Nanobody substitutions against a quercetin dioxygenase-like cupin

Target, a quercetin dioxygenase-like cupin family protein from Actinomycetes: MDKKSLTAVARQQLKLAATATSGRSSQTLYGGHTHSLRQTVIALTAGQSLAEHENPGEATLQVLTGTLTVISGVNEWKGSPGDLLVVPAARHSVKAIDDVVFLLTVAK

Starting binder, a 116-residue nanobody: EVQLVESGGGLVQPGRSLTLSCAASGFTFEDSYSGWYRQAPGKQRELVAAIMLEYTEYADSVKGRFTISRDNAKNSIYLQMNSLRPEDTALYYCAADYATSAVDYWGQGTQVTVSS

This is the structural model for those sequences.
């Protein structure tokens, strides 16, 4: 049985993001390109972002700590710890409002 | 149109090294979950190495011998393969998706053959 503490992973990823050149870090906890499911923890220091792209499939974003916004066109959706956001199919980006960690779940 | 193009495969003797390259067009590796997979005849495709931002992971069979890296300026990922063994013989694929996207992109593959 494999077990990961999202709280511990989030703490570690924030530390890594703080020292990374890009201000960002990640860890895939399950899956990849040959699995039906991928779960990845991402940390962004305040102001950092993930570049805009479309998602024609199914994905969710669960905020573990800090705050972020998902931006699509003129629309914004703020996320706080405990929030789950459904990733829009349309072009979108993710931006850290303050230092944030979130869990991405992607169905392939 | 997204294209991932692998290069650097070939025939090498055991114990030698190779570097595989994967260049992308219509896709950007910097914010992607990307990596190298391999498939030997009669076997299932398996992960070799993956990279996302600063995170890397490796199959147990290649840890300490292979290194994945990304060059954002050249929009490419690489696999440095050292101390090659006959069991590393396979077709090696580059694969990638954006972090929040369900769509995977795959290259056509480059053959690596390790034999005397």
């Amino acid at each position: 049985m494999d077990k990961k503490s999202l709280t511990a992973v989030a703490r570690q990823q924030l530390k890594l993001a703080a020292t990374a050149t890009s201000g960002r870090s990640s860890q895939t906890l399950y899956g990849g390109h040959t699995h039906s499911l991928r779960q990845t923890v991402i940390a962004l220091t305040a102001g950092q972002s993930l570049a805009e792209h479309e998602n024609p499939g199914e994905a969710t974003l669960q905020v573990l700590t800090g705050t972020l916004t998902v931006i699509s066109g003129v629309n914004e959706w703020k996320g706080s710890p405990g929030d789950l956001l459904v990733v829009p199919a349309a072009r979108h980006s993710v931006k850290a409002i303050d230092d944030v960690v979130f869990l991405l779940t992607v169905a392939k | 149109e997204v294209q991932l193009v692998e290069s650097g495969g070939g025939l090498v003797q055991p114990g030698r090294s190779l570097t595989l390259s994967c260049a992308a067009s219509g896709f950007t590796f910097e914010d992607s979950y990307s990596g190298w997979y391999r498939q030997a005849p009669g076997k299932q495709r398996e992960l070799v190495a993956a990279i996302m931002l600063e995170y890397t992971e490796y199959a147990d069979s290649v840890k300490g011998r292979f290194t994945i890296s990304r060059d954002n300026a050249k929009n490419s990922i690489y696999l440095q393969m050292n101390s090659l063994r006959p069991e590393d013989t396979a077709l090696y694929y580059c694969a990638a998706d954006y972090a929040t996207s369900a769509v995977d992109y795959w290259g056509q593959g480059t053959q690596v053959t390790v034999s005397s």

Numbering is sequential along each chain and follows no antibody scheme. The site spans target strands and loops. Initially, the binder's CDR2 lies along target R24 to T28, its CDR1 meets target R24 and H33, and its framework residues Y37 and W106 flank target H33 and T34. CDR3 forms salt bridges with target R38 and K108 and reaches target H53, H92 and L104. All structures and outcomes here are computed predictions, plausible but untested by experiment.

Round 1. Introduced into the starting design, L to F at position 53 and Y to F at position 55 produce no net change in predicted binding. In CDR2, F53 adds contacts with target S26, I42 and L50. Binder F55, lacking the hydroxyl, loses a hydrogen bond to the target T28 backbone and shifts toward target L16 and A20. Gains and losses may cancel, and the start remains the working design.

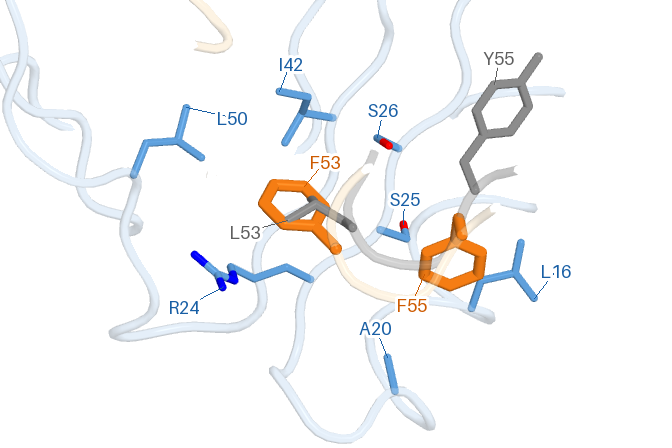
L to F at 53 and Y to F at 55 near target L16, A20, I42 and L50, with old side chains gray, new ones orange and target residues blue. Each close-up shows one of several predicted models, with close polar atoms joined by dashes; the description keeps to bonds found in a majority of the models.

Round 2. Modelling L to V at position 53 with D to Y at position 104 suggests much poorer binding. No reliable pose emerges, so the new contacts are unknown. Removing the charge that pairs binder D104 with target K108 is one plausible cost.

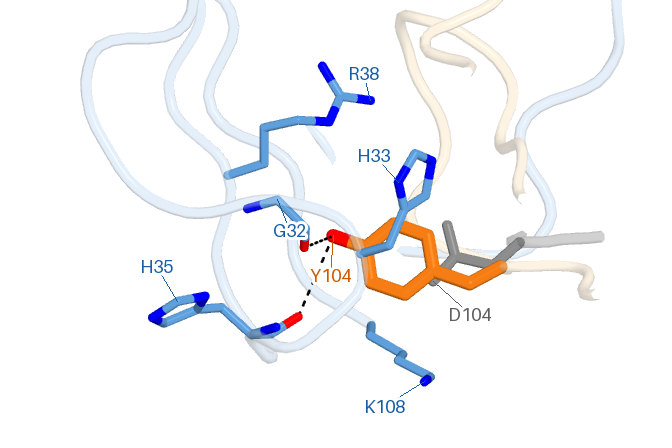
D to Y at 104 near target H33, R38 and K108.

Round 3. For L to F at position 53 with Y to S at position 55, the predicted effect on binding is favorable. Binder F53 again reaches the hydrophobic target residues I42 and L50, while S55 hydrogen-bonds to the target S26 backbone. Only position 55 differs from round 1, so alongside F53 a small polar side chain seems to suit this strand better than phenylalanine. This becomes the working design.

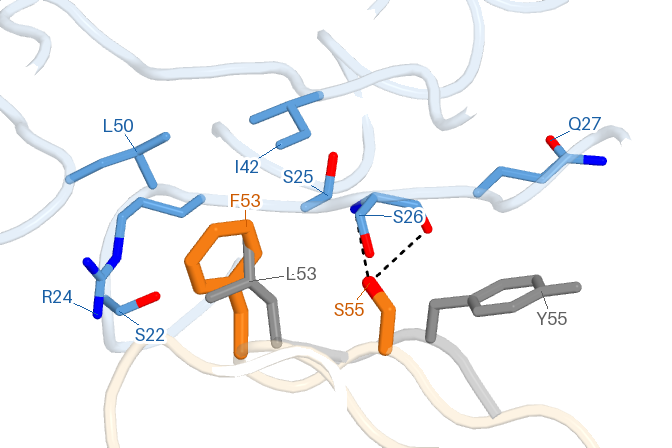
L to F at 53 and Y to S at 55 near target S26, I42 and L50.

Round 4. The binder bearing F to M at position 53 and D to N at position 97 is predicted to underperform the working design. Binder M53 misses target L50, and in CDR3, neutral N97 trades salt bridges with target R38 and K108 for hydrogen bonds to target H33 and R38. Either loss could matter.

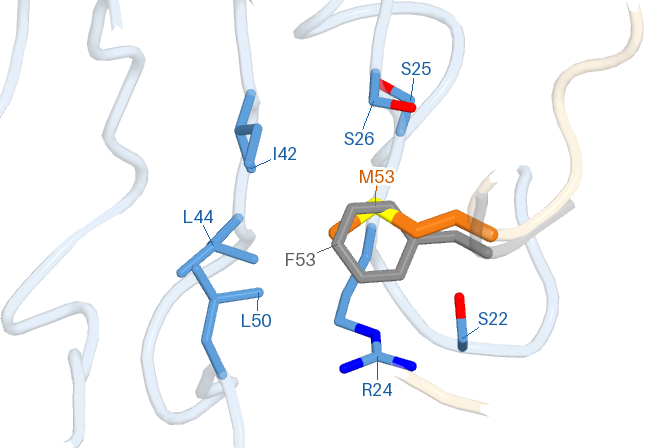
F to M at 53 near target R24, I42 and L50.

Round 5. Predicted affinity after E to S at position 30 and G to Y at position 35 stands far below that of the working design. Both CDR1 residues gain hydrogen bonds, S30 through its backbone to target R24 and Y35 to target R38. However, binder Y33 loses its hold on target H33, suggesting that the added ring displaces it.

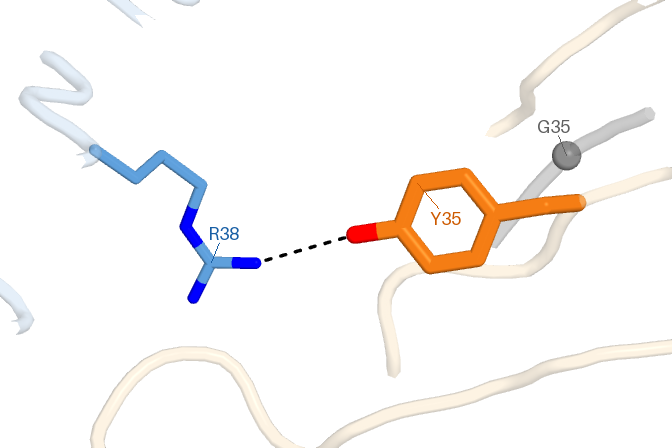
G to Y at 35 near target R38.

Round 6. Following E to Y at position 54 and T to Y at position 100, the modelled complex shows greatly impaired binding. Hydrogen bonds from binder E54 to target S22, and from binder T100 to target H53 and H92, give way to packing. Binder Y100 touches more of the target, including L50 and V94, but this may not repay the lost polar contacts.

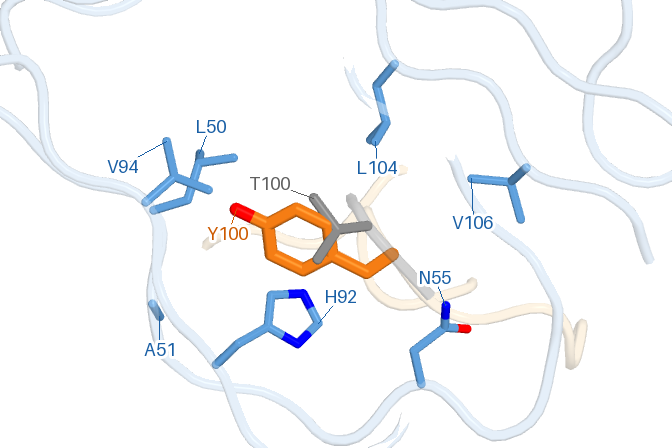
T to Y at 100 near target L50, H92, V94 and L104.

Round 7. Introduced into the working design, M to L at position 52 and S to Y at position 55 produce a large loss in predicted binding. Binder L52 falls short of target I42, and Y55 hydrogen-bonds to the backbone of target L16 instead of S26. Both changes may loosen CDR2 from the target's strands.

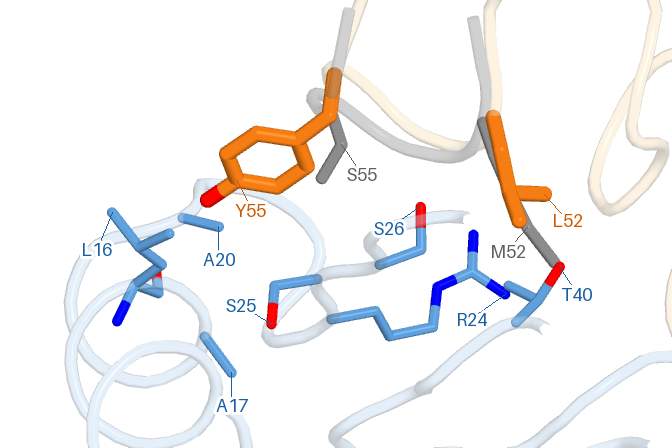
M to L at 52 and S to Y at 55 near target L16, S25 and S26.

Round 8. Modelling Y to R at position 33 with F to Y at position 53 suggests much poorer binding. Binder R33 gives up aromatic packing around target H33 and brings a positive charge close to target R38, where repulsion is likely. The more polar binder Y53 also loses target I42 and L50.

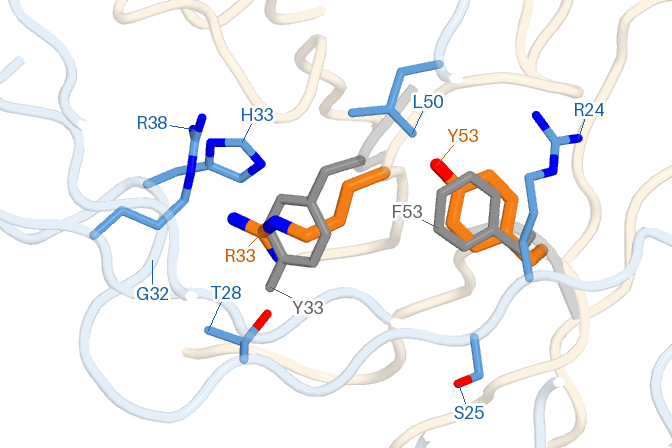
Y to R at 33 and F to Y at 53 near target R24, H33, R38 and L50.

Round 9. For F to D at position 53 with S to Y at position 101, the predicted effect on binding is strongly unfavorable. The binder cannot be placed with confidence. Aspartate probably suits target I42 and L50 poorly, and tyrosine may not fit where binder S101 only grazes the target's H53 to P56 loop.

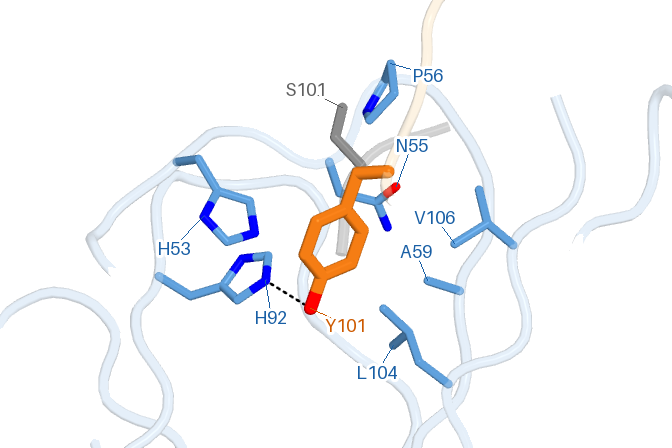
S to Y at 101 near target H53, N55, P56 and V106.

Round 10. The binder bearing Y to T at position 33 and Y to R at position 98 is predicted to underperform the working design. Binder T33 keeps the backbone hydrogen bond to target H33 but loses the ring's packing against target T28, G32, H33 and R38. Binder R98 still rests against target H53, so position 33 is the likelier, though unproven, cause.

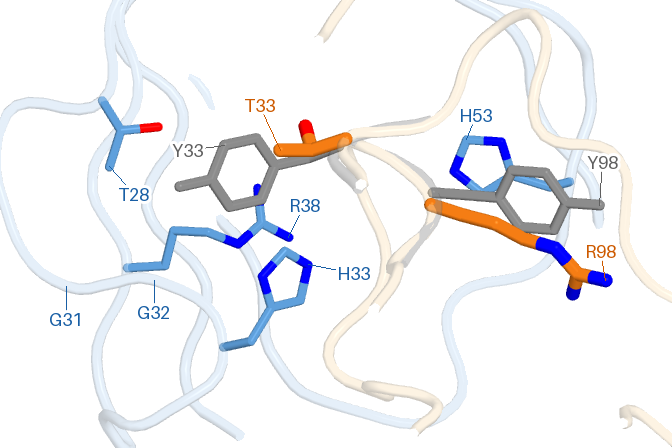
Y to T at 33 and Y to R at 98 near target T28, H33, R38 and H53.

Round 11. Computed affinity after S to Q at position 34 and M to A at position 52 stands far below that of the working design. Binder position 34 only skims target H33 either way. The short binder A52 loses target I42 and scarcely reaches target S26, while binder F53 also loses I42, suggesting that methionine supports its neighbor.

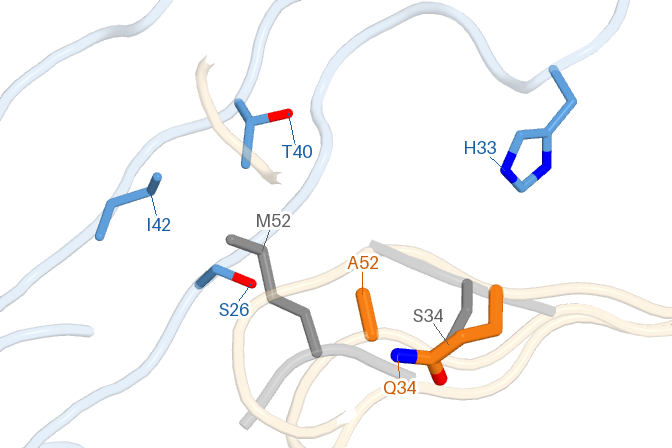
S to Q at 34 and M to A at 52 near target S26, H33 and I42.

Round 12. Following F to R at position 53 and E to R at position 54, predicted binding is severely impaired. No dependable pose is found. The substitutions remove the ring against target I42 and L50 and the carboxylate bonded to target S22, and the arginines may repel target R24.

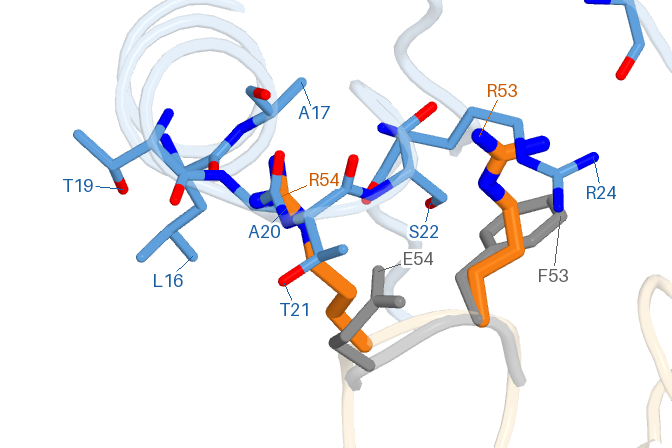
F to R at 53 and E to R at 54, overlaid on the working design's pose near target S22 and R24.

Round 13. Introduced into the working design, E to Q at position 54 and A to Q at position 99 produce a large loss in predicted binding. Binder Q54 keeps a hydrogen bond to target S22 and adds one to the target T21 backbone. Binder Q99 adds packing against target I42, L50 and L104. These contacts do not explain the loss.

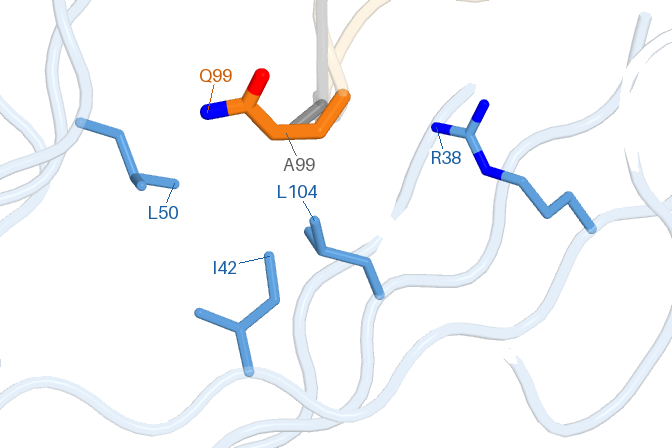
A to Q at 99 near target R38, I42, L50 and L104.

Round 14. Modelling D to P at position 31 with M to H at position 52 suggests much poorer binding. The pose is uncertain. Proline cannot reproduce binder D31's salt bridge to target R24, and histidine may be a poor replacement for flexible, nonpolar methionine against target I42.

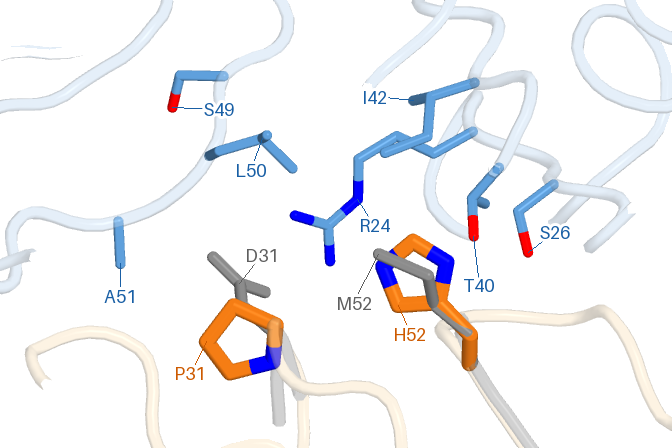
D to P at 31 and M to H at 52, overlaid on the working design's pose near target R24, I42 and A51.

Round 15. For D to W at position 31 with E to S at position 54, the predicted effect on binding is strongly unfavorable. Binder W31 lies against target R24 and A51 without the former salt bridge and hydrogen bond, and binder S54 loses the bond to target S22. Packing apparently cannot replace these polar links.

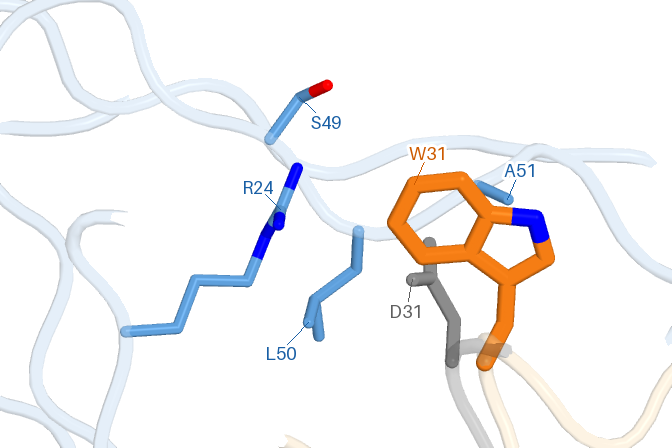
D to W at 31 near target R24 and A51.

Round 16. The binder bearing Y to G at position 98 and V to T at position 103 is predicted to outperform the working design. Binder G98 replaces ring packing against target H53 with a backbone hydrogen bond, as binder T100 loses its own bond to that histidine. Binder T103 has less contact with target P56 than valine does. Glycine may let CDR3 settle more comfortably, but neither substitution is tested alone. Both join the working design.

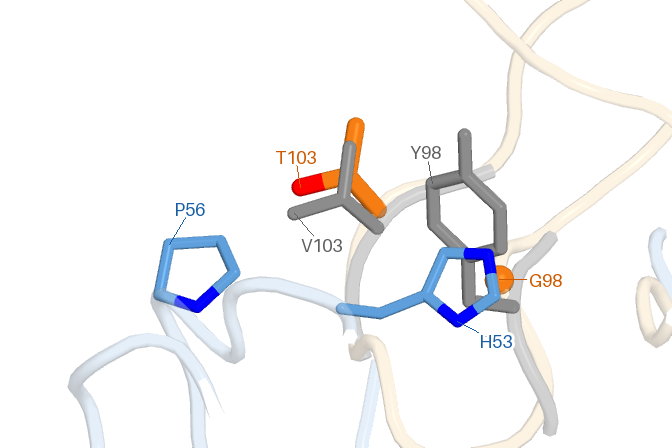
Y to G at 98 and V to T at 103 near target H53 and P56.

Round 17. Predicted affinity after T to S at position 100 and S to G at position 101 stands about level with that of the working design. Binder S100 preserves the hydrogen bond to target H92 and the contact with target L104, so threonine's methyl seems dispensable. Binder position 101 makes only glancing contacts either way. Neither substitution is kept.

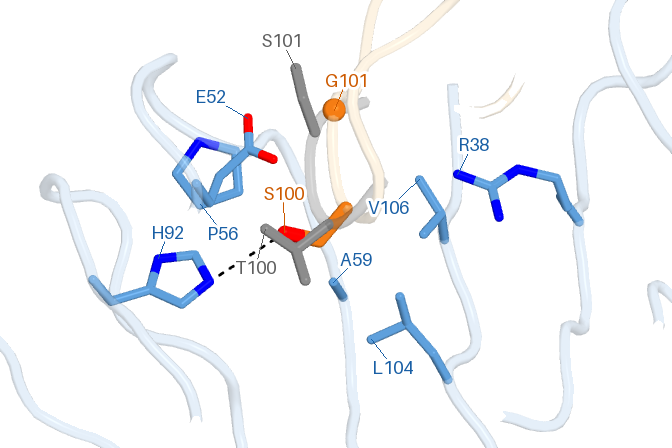
T to S at 100 and S to G at 101 near target H92, L104 and V106.

Round 18. Following S to P at position 34 and D to F at position 97, predicted binding is greatly impaired. No trustworthy pose results. Phenylalanine cannot form binder D97's salt bridges to target R38 and K108, and proline may distort the backbone beside binder Y33.

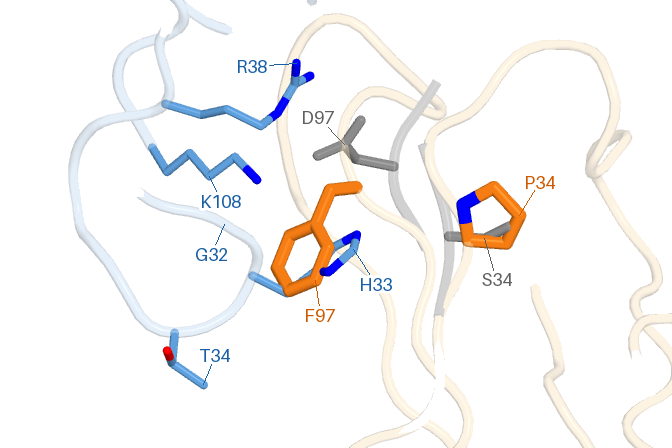
S to P at 34 and D to F at 97, overlaid on the working design's pose near target H33, R38 and K108.

The best design overall carries F53 and S55 from round 3 and G98 and T103 from round 16, and is predicted to bind far better than the start, with a confidently modelled interface.

Final sequence: EVQLVESGGGLVQPGRSLTLSCAASGFTFEDSYSGWYRQAPGKQRELVAAIMFESTEYADSVKGRFTISRDNAKNSIYLQMNSLRPEDTALYYCAADGATSATDYWGQGTQVTVSS

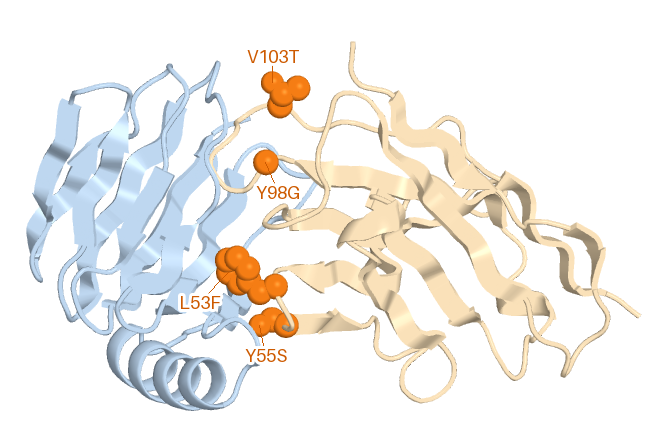
The final complex, with the target pale blue, the binder pale orange and side chains that differ from the start as orange spheres.

Because substitutions come in pairs, most preferences at single positions are inferences. In CDR2, the predictions favor hydrophobic M52 and F53 against the target's I42 and L50 patch, E54 bonded to target S22, and a small hydroxyl side chain at 55 for the target S26 backbone. They favor acidic binder residues opposite the target's basic ones: D31 for target R24, D97 for target R38 and K108, and D104 for target K108. Binder aromatics Y33, Y37 and W106 surround target H33, although the last two are never varied. In CDR3, the predictions favor G98 together with T103, and a small hydroxyl side chain at 100 for target H92.

The predictions disfavor removing those acids, placing positive charge near target R24 or R38, shortening binder M52, making position 53 polar, and putting bulky rings at binder positions 35, 100 or 101. Extra contact alone is a poor guide, especially when it costs an existing salt bridge or hydrogen bond.